# Designing a minibinder against VanY

This site on the D-alanyl-D-alanine carboxypeptidase VanY poses a mixed chemical problem. Aromatic side chains that favor nonpolar cover lie beside charged groups that are costly to bury unpaired, and a strand offers backbone hydrogen bonds that demand precise alignment. The starting 71-residue minibinder meets this surface mainly with a short strand and two helices.

The structures and outcomes here all come from computation, and none is measured.

Target sequence: MDRAPEGKWIEKNAWKYGFILRYPSDKTDVTGIQYEPWHIRYVGLPHSTIMQKMNLALEEYLNYLKEEESISASIEGKKYTMSYYRFFQNKTMDVEIPLNEFREISVNNMDGVIMTTSS

Starting binder: MSEKIKYKDLNEKFEIPLDMDLLREYLKDYSKKEQEEILAEFLKRLAEAFKNGSGGYITAEKILESFKKIQ

Predicted starting complex, target first:
């Protein structure tokens, strides 16, 4: 089956725009889904950059954040902190957010959300 | 300063199955360099839709339709 040049370009470059290839060819054991070059997922920056550099499928990245609870990364001179918050027992919880910092809330396909802040 | 905010499970679908036949048809008459520039702008516009909260109602078809306004 021929793969179009546009598909190969997207696979190589989508992470620059906050996307990942959802079902990579080398992650079938992790995702349970065969390679789908047409299927991208928006995760946002800096997540797509981190996942590309660490070669992580979405499931691996989310488990990593869940286990670490909080990680930091410096990308292009900007520091990001990613914190994982679980909703397991009550689906609703109170989270205090600093009002004077840039912040972003991301959803996941698991039992929580990721708070991303940058300075 | 801190503010107390209640959150619920915010699982939203951000999955985009690209219509590769549509992309190929749109791109077929452009040079390879132009195709890469168009794809970059396509992803940029798609990302902006998700950032602005329109991601659940946006498809690749709608983004490609917006390129017709550029020509």
């Amino acid at each position: 089956m021929d793969r179009a040049p546009e598909g190969k370009w997207i696979e190589k470059n989508a992470w620059k725009y906050g996307f990942i290839l959802r079902y990579p060819s080398d992650k079938t054991d992790v995702t349970g889904i065969q390679y789908e070059p047409w299927h991208i997922r928006y995760v946002g920056l800096p997540h797509s950059t981190i996942m590309q550099k660490m070669n992580l499928a979405l499931e691996e990245y989310l488990n990593y954040l869940k286990e670490e609870e909080s990680i930091s990364a410096s990308i292009e001179g900007k520091k990001y902190t990613m914190s994982y918050y679980r909703f397991f027992q009550n689906k609703t919880m109170d989270v205090e957010i600093p009002l004077n910092e840039f912040r972003e809330i991301s959803v996941n396909n698991m039992d929580g959300v990721i708070m991303t802040t940058s300075s | 300063m801190s503010e107390k905010i209640k959150y619920k499970d915010l699982n939203e679908k951000f999955e985009i199955p690209l219509d590769m036949d549509l992309l190929r048809e749109y791109l077929k008459d452009y040079s390879k360099k132009e195709q890469e520039e168009i794809l970059a702008e396509f992803l940029k516009r798609l990302a902006e839709a998700f950032k602005n909260g329109s991601g659940g109602y946006i498809t690749a078809e709608k983004i490609l339709e917006s390129f017709k306004k550029i020509q």

Each candidate mutates the binder and is compared with the baseline, the best design so far.

## Tyrosine 7 to tryptophan, alanine 40 to leucine

Tyr7, in a loop, rests on target Phe87, and Ala40, in the second helix, on target Trp9. What happens when both grow?

Result: The candidate ranks worse and has no reliable pose. Crowding is possible, but neither mutation can be singled out.

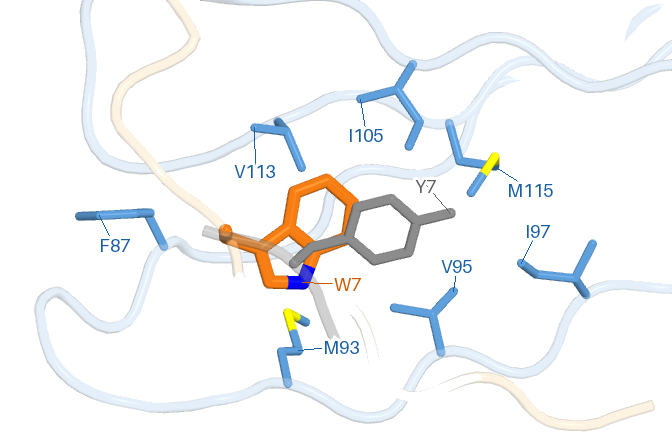
Tyrosine 7 to tryptophan near target Phe87, Met93 and Val95, with the old side chain gray, the new one orange and target residues blue. Dashes in these pictures mark polar contacts in a single prediction; only those that persist from model to model count as bonds in the text.

## Isoleucine 5 to glycine, leucine 10 to proline, lysine 51 to glutamate

Loop residues Ile5 and Leu10 graze target Met93 and Val95, and Val107, respectively, while helical Lys51 brushes target Tyr42. How does reshaping the loop and reversing a charge fare?

Result: A predicted gain makes this the baseline. The pose shifts, and Gly5 and Pro10 make no steady contact. Glu51 packs against target Tyr42 and hydrogen-bonds to it, which may outweigh the like charge of nearby target Glu104.

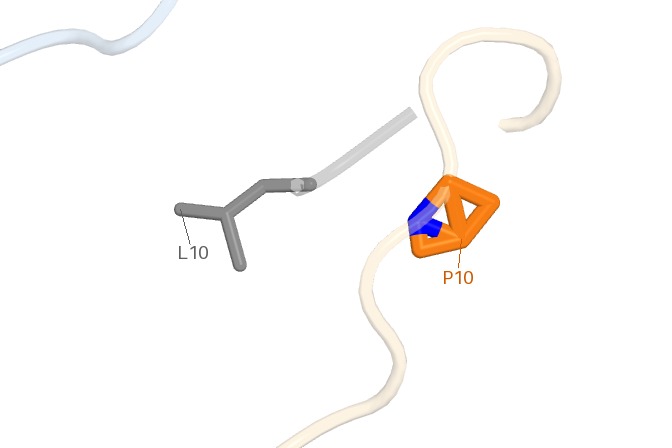
Leucine 10 to proline, with the old binder overlaid on the new pose and no target residue close enough to draw.

## Glutamate 15 to tyrosine, arginine 24 to histidine, alanine 47 to leucine

On the strand, Glu15 forms salt bridges with target Arg22 and Arg41 and a hydrogen bond with His39. Helical Arg24 pairs with target Glu6, and Ala47 sits on target Phe19 and Tyr42. Can uncharged rings and a larger side chain serve here?

Result: The mutations are expected to reduce affinity. Tyr15 and His24 hydrogen-bond to target Arg22 and Glu6, but the original salt bridges disappear. In a shifted pose, Leu47 trades target Phe19 for Tyr17, and binder Leu43 also leaves Phe19, suggesting that the helix is displaced.

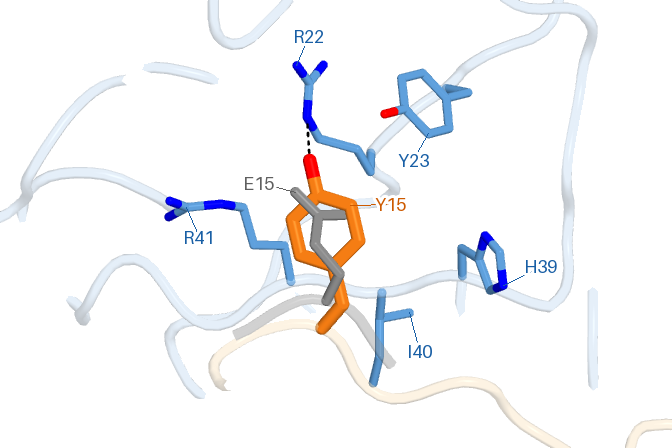
Glutamate 15 to tyrosine among target Arg22, Tyr23, His39 and Arg41.

## Glutamate 15 to glutamine, arginine 24 to tryptophan, alanine 40 to leucine

Glu15 pairs with the two target arginines, Arg24 with target Glu6, and Ala40 touches target Trp9. What follows from neutralizing two charges and adding bulk?

Result: The predicted loss is large, and no dependable pose emerges. Lost charge pairing and crowding could both contribute.

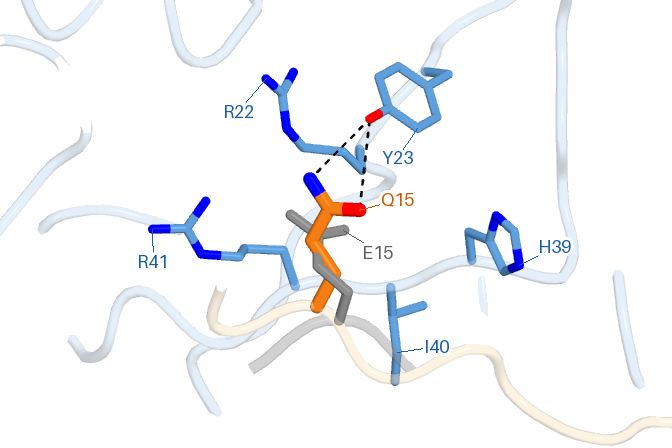
Glutamate 15 to glutamine beside target Arg22, His39 and Arg41.

## Glutamate 15 to lysine, arginine 24 to alanine, glutamate 36 to glutamine

Glu15 and Arg24 hold their salt bridges, and helical Glu36 lies against target Trp9. How does the interface respond when all three charges change?

Result: This combination is predicted to be damaging. Gln36 stays on Trp9, but Lys15 and Ala24 scarcely reach the target, and binder Ile16 stops packing on target Ile40. The target arginines probably repel the lysine.

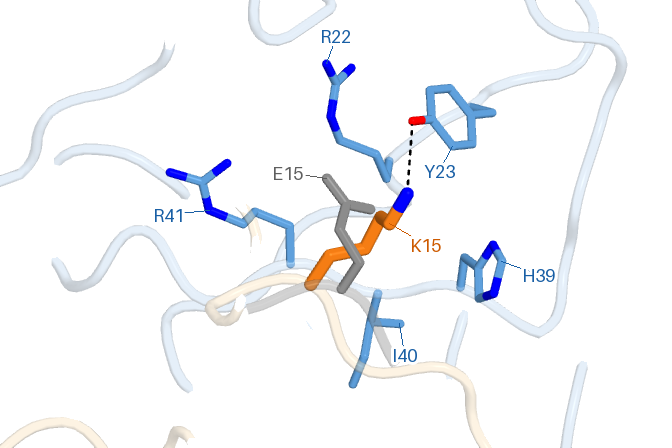
Glutamate 15 to lysine near target Arg22, His39 and Arg41.

## Alanine 40 to leucine, lysine 44 to aspartate, phenylalanine 50 to histidine

Along the second helix, Ala40 touches target Trp9, Lys44 skims target Tyr17, and Phe50 covers target Phe19 and Tyr42. What does rearranging this face do?

Result: It ranks worse. Leu40 and Asp44 both pack on target Tyr17, but His50 loses Phe19 and binder Ala47 loses Tyr42. The polar histidine may cover these aromatic rings less well.

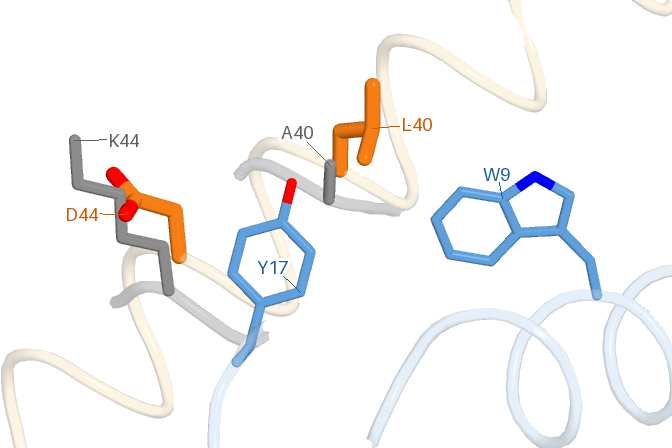
Alanine 40 to leucine and lysine 44 to aspartate beside target Trp9 and Tyr17.

## Leucine 18 to arginine, methionine 20 to leucine, alanine 40 to methionine

Just past the strand, Leu18 nestles against target Ile10, Trp38 and Ile40, with a backbone hydrogen bond to Trp38. Met20 touches target Glu6 and Trp38, and Ala40 touches target Trp9. How do a new charge and two nonpolar swaps fare?

Result: Affinity is expected to fall. Met40 adds target Tyr17 and Leu20 keeps Trp38, but Arg18 has no steady contact. The pose shifts, and binder Phe14 loses its backbone bond to target Tyr42. A charge probably suits Leu18's greasy niche poorly.

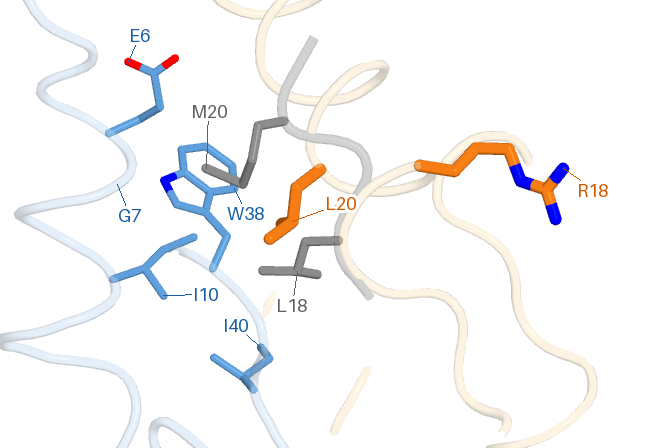
Methionine 20 to leucine and leucine 18 to arginine near target Glu6, Ile10, Trp38 and Ile40.

## Lysine 6 to arginine, isoleucine 16 to valine

Lys6, in the loop, has no steady partner, while Ile16 packs on target Ile40 and pairs with its backbone. Do two conservative mutations matter?

Result: They are predicted to be advantageous and enter the baseline. Val16 keeps both interactions, and Arg6 remains free. Elsewhere, binder Leu27 meets target Glu6, and binder Glu51 forms a salt bridge with target Arg103. The smaller valine may let the binder settle, though the cause is uncertain.

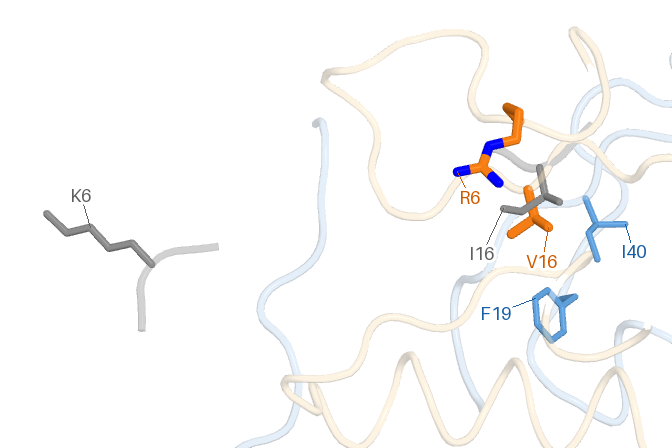
Isoleucine 16 to valine and lysine 6 to arginine, with target Phe19 and Ile40.

## Leucine 27 to glycine, leucine 43 to tyrosine

Leu27, in the first helix, touches target Glu6. Leu43, in the second, sits among target Trp9, Ala14, Tyr17 and Phe19. What if one shrinks and the other grows?

Result: The candidate ranks far worse, without a trustworthy pose. Tyrosine may fit badly in this enclosed nonpolar space, and glycine may weaken the first helix.

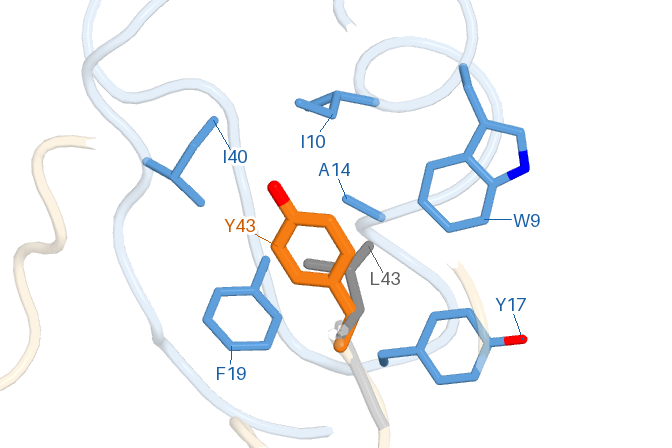
Leucine 43 to tyrosine among target Trp9, Ala14, Tyr17 and Phe19.

## Glutamate 12 to aspartate, glutamate 15 to tryptophan, leucine 46 to proline

Loop residue Glu12 has no stable contact, Glu15 pairs with target Arg22 and Arg41, and helical Leu46 touches target Phe19. What is the effect of these replacements?

Result: A large loss is predicted. Asp12 gains a salt bridge to target Arg41, but Trp15 merely packs on His39 and Arg41. Pro46 still touches Phe19, although it lacks a backbone hydrogen-bond donor and probably strains the helix.

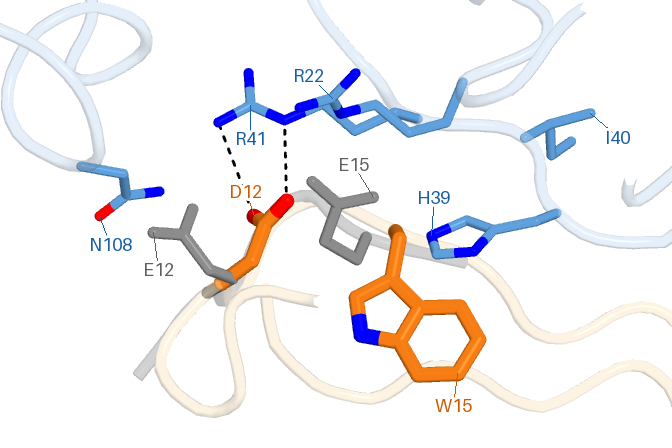
Glutamate 15 to tryptophan and glutamate 12 to aspartate near target Arg22, His39 and Arg41.

## Glutamate 15 to asparagine, phenylalanine 50 to leucine

Glu15 engages the target arginines, and Phe50 covers target Phe19 and Tyr42. Can smaller, neutral side chains stand in?

Result: The pair is predicted to be tolerated, and the baseline stays. Leu50 keeps both aromatic partners, while Asn15 only grazes its neighbors. New contacts from binder Pro10 and Asn11 to target Asn109 and Val107 may compensate. The Glu15 salt bridges thus appear dispensable, which tempers their role in earlier losses.

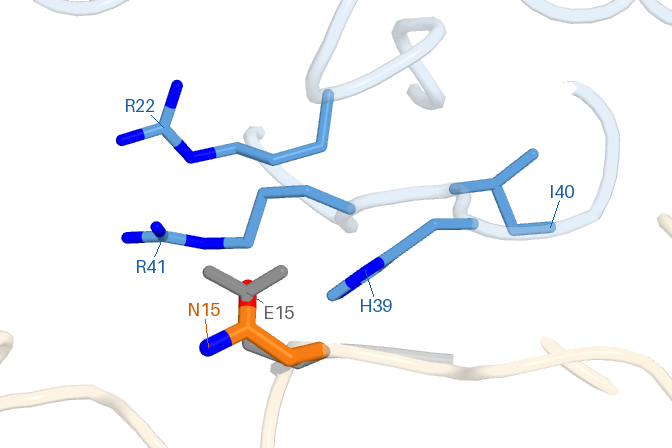
Glutamate 15 to asparagine beside target Arg22, His39 and Arg41.

## Arginine 24 to lysine, leucine 39 to phenylalanine, alanine 47 to valine

Arg24 pairs with target Glu6. In the second helix, Leu39 touches target Glu6, Trp9 and Ile10, and Ala47 touches target Phe19 and Tyr42. Is preserving each residue's chemical class enough?

Result: The set is expected to reduce affinity sharply. Lys24 loses the salt bridge, and Phe39 retains only Trp9. Val47 keeps its partners, but binder Glu51 loses packing on target Tyr42 and its bridge to Arg103. Shape seems to matter along this helix.

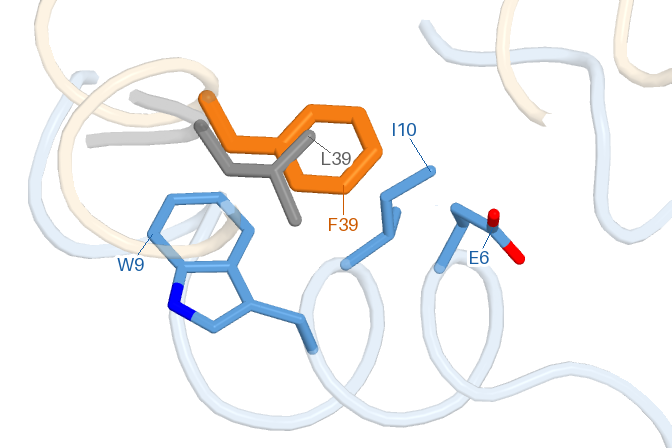
Leucine 39 to phenylalanine beside target Glu6, Trp9 and Ile10.

## Lysine 8 to isoleucine, aspartate 29 to proline, leucine 46 to methionine

Lys8 and Asp29 lie in loops without steady target contacts, and Leu46 rests on target Phe19. What comes of removing two charges and making a nonpolar swap?

Result: No clear gain or loss is predicted, so the baseline stands. In a shifted pose, Ile8 enters a largely hydrophobic pocket of target Val43, His47, Tyr61, Leu62 and Ile114, and binder Tyr7 engages target Arg41, Tyr42 and Val43. Met46 keeps Phe19, and Pro29 stays clear. Those two mutations, or the lost bridge from binder Glu51 to target Arg103, may offset the added packing.

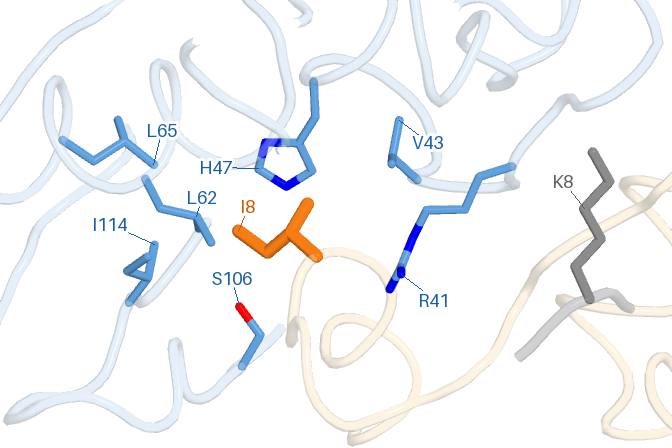
Lysine 8 to isoleucine near target Val43, His47, Leu62 and Ile114, with the old binder overlaid on the new pose.

## Phenylalanine 14 to valine, lysine 44 to valine, glutamate 51 to leucine

Strand residue Phe14 packs on target Arg41 and Tyr42 and bonds to the Tyr42 backbone. Lys44 lies on target Tyr17, and Glu51 bonds to target Tyr42 and Arg103. How do aliphatic replacements perform?

Result: They bring a predicted loss and a shifted pose. Val44 keeps Tyr17, and Val14 keeps the backbone bond but no longer packs on Tyr42. Leu51 hardly reaches that ring and cannot form glutamate's polar bonds. Uncovering Tyr42 is a plausible cost.

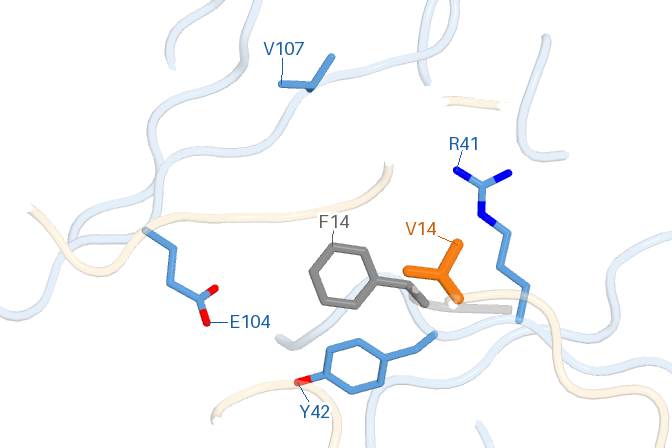
Phenylalanine 14 to valine near target Arg41, Tyr42 and Val107.

## Leucine 18 to phenylalanine, glutamate 36 to aspartate, leucine 39 to isoleucine

Leu18 touches target Ile40 and bonds to the Trp38 backbone. Glu36 touches target Trp9, and Leu39 touches target Glu6, Trp9 and Ile10. What do these changes of shape produce?

Result: They are predicted to be highly damaging. Asp36 and Ile39 keep their partners, but Phe18 disengages, and binder Arg24 and Leu27 lose their interactions with target Glu6. Nonpolar character alone seems insufficient at position 18.

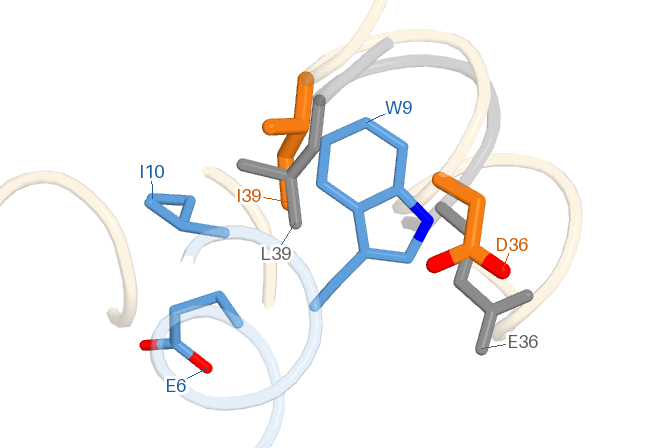
Leucine 39 to isoleucine and glutamate 36 to aspartate beside target Glu6, Trp9 and Ile10.

## Lysine 8 to isoleucine, serine 66 to valine, phenylalanine 67 to leucine

Neither Lys8 in the loop nor Ser66 and Phe67 in the third helix hold steady target contacts. How does isoleucine 8 fare in this company?

Result: The candidate is expected to enhance affinity greatly and becomes the baseline. The pose shifts, and Ile8 fills the same pocket, now also reaching target Leu58. Binder Tyr7 again engages target Arg41, Tyr42 and Val43, while binder Glu15 releases target Arg22. Burying isoleucine probably helps, but its earlier neutral outcome suggests that the accompanying mutations matter. Val66 and Leu67 make no steady contact, so any benefit from them is likely indirect.

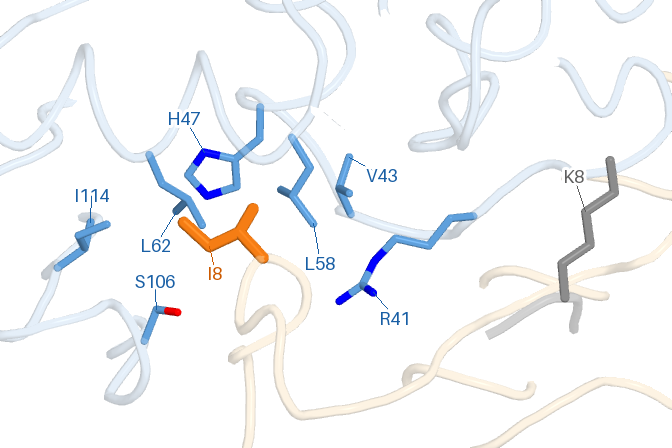
Lysine 8 to isoleucine among target Val43, His47, Leu58, Leu62 and Ile114, with the old binder overlaid on the new pose.

## Tyrosine 7 to glutamate, aspartate 9 to leucine, alanine 47 to phenylalanine

Tyr7 packs on target Tyr42 and Val43, Asp9 touches target Asn108, and both make backbone hydrogen bonds with target Arg41. Ala47 sits on target Phe19 and Tyr42. What happens when Ile8's neighbors change and position 47 grows?

Result: This candidate ranks worse. Glu7 and Leu9 largely disengage, and binder Ile8 loses target Val43, Tyr61 and Leu62, suggesting that its neighbors position it. Phe47 gains target Tyr17 and Leu45 but leaves Phe19.

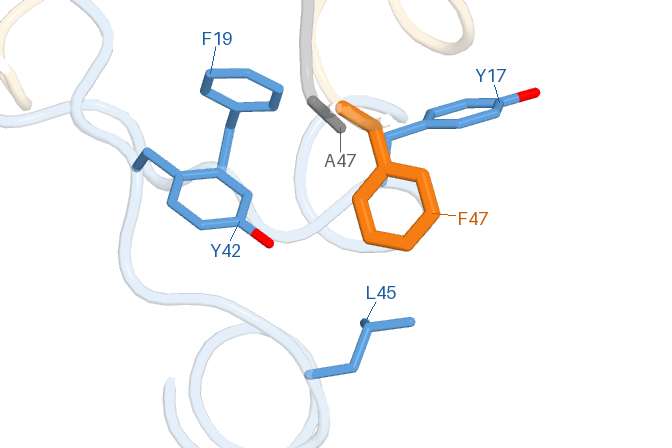
Alanine 47 to phenylalanine among target Tyr17, Phe19, Tyr42 and Leu45.

## Proline 17 to alanine, leucine 43 to glutamine

Pro17, on the strand, brushes target Trp38, while Leu43 packs on target Ala14, Tyr17 and Phe19. How do a more flexible backbone and a polar side chain fare?

Result: The predicted loss is severe, with no credible pose. Burying an amide among nonpolar groups is probably costly, though losing proline's rigidity may contribute.

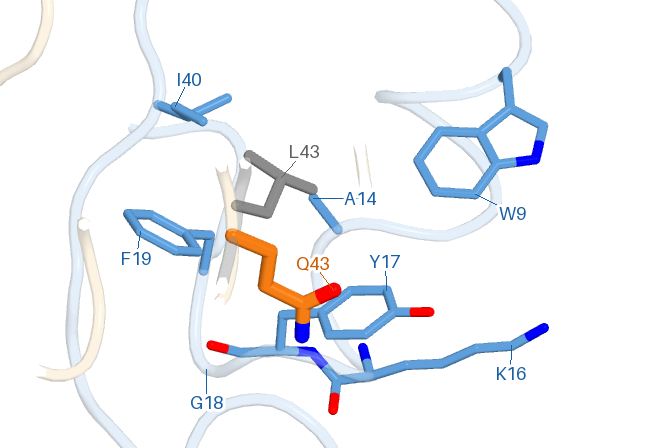
Leucine 43 to glutamine near target Ala14, Tyr17 and Phe19, with the variant overlaid on the earlier design's pose.

## Isoleucine 8 to phenylalanine, valine 16 to isoleucine, leucine 18 to glycine

Ile8 occupies the pocket around target Val43 and Leu62. Val16 packs on and bonds to target Ile40, while Leu18 touches target Ile10, Trp38 and Ile40. What does redistributing their bulk achieve?

Result: The design ranks far worse. In a shifted pose, Phe8 keeps part of the pocket and gains a backbone bond to target Val107, but Gly18 has no steady contact. Binder positions 14, 16 and 18 all lose their backbone bonds to the target, so the strand pairing appears to unravel, perhaps for want of Leu18.

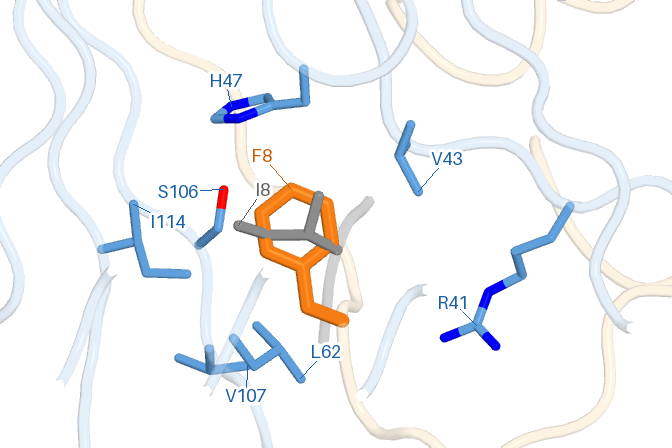
Isoleucine 8 to phenylalanine among target Val43, His47, Leu62, Val107 and Ile114.

## What VanY wants from a binder

The best design is the baseline established by lysine 8 to isoleucine, serine 66 to valine and phenylalanine 67 to leucine. It also carries Gly5, Arg6, Pro10, Val16 and Glu51. It ranks far better than the start, and its interface is predicted with confidence.

Final binder: MSEKGRYIDPNEKFEVPLDMDLLREYLKDYSKKEQEEILAEFLKRLAEAFENGSGGYITAEKILEVLKKIQ

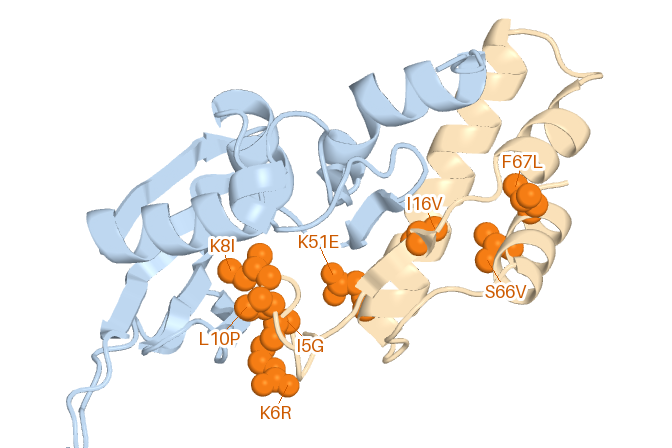
The final complex, with the target pale blue, the binder pale orange and side chains that differ from the start as orange spheres.

Because the mutations come in groups, individual preferences remain inferences. The predictions favor a binder strand whose positions 14, 16 and 18 pair with the backbone of target Tyr42, Ile40 and Trp38, using an aromatic ring, a small branched side chain and leucine, respectively. They also favor isoleucine at binder position 8, held by Tyr7 and Asp9 in the pocket around target Val43, Leu58 and Leu62.

On the binder's second helix, the favored pattern is leucine at 39 and 43, alanine at 40 and 47, and phenylalanine or leucine at 50, covering target Trp9, Tyr17, Phe19 and Tyr42. Glutamate at binder position 51 adds a hydrogen bond to Tyr42. Glutamate at 15 suits target Arg41, although asparagine appears tolerable there.

The predictions argue against replacing binder Leu18 or Leu43, enlarging Ala40 or Ala47, placing proline within the second helix, or pointing a positive charge at the target's arginines.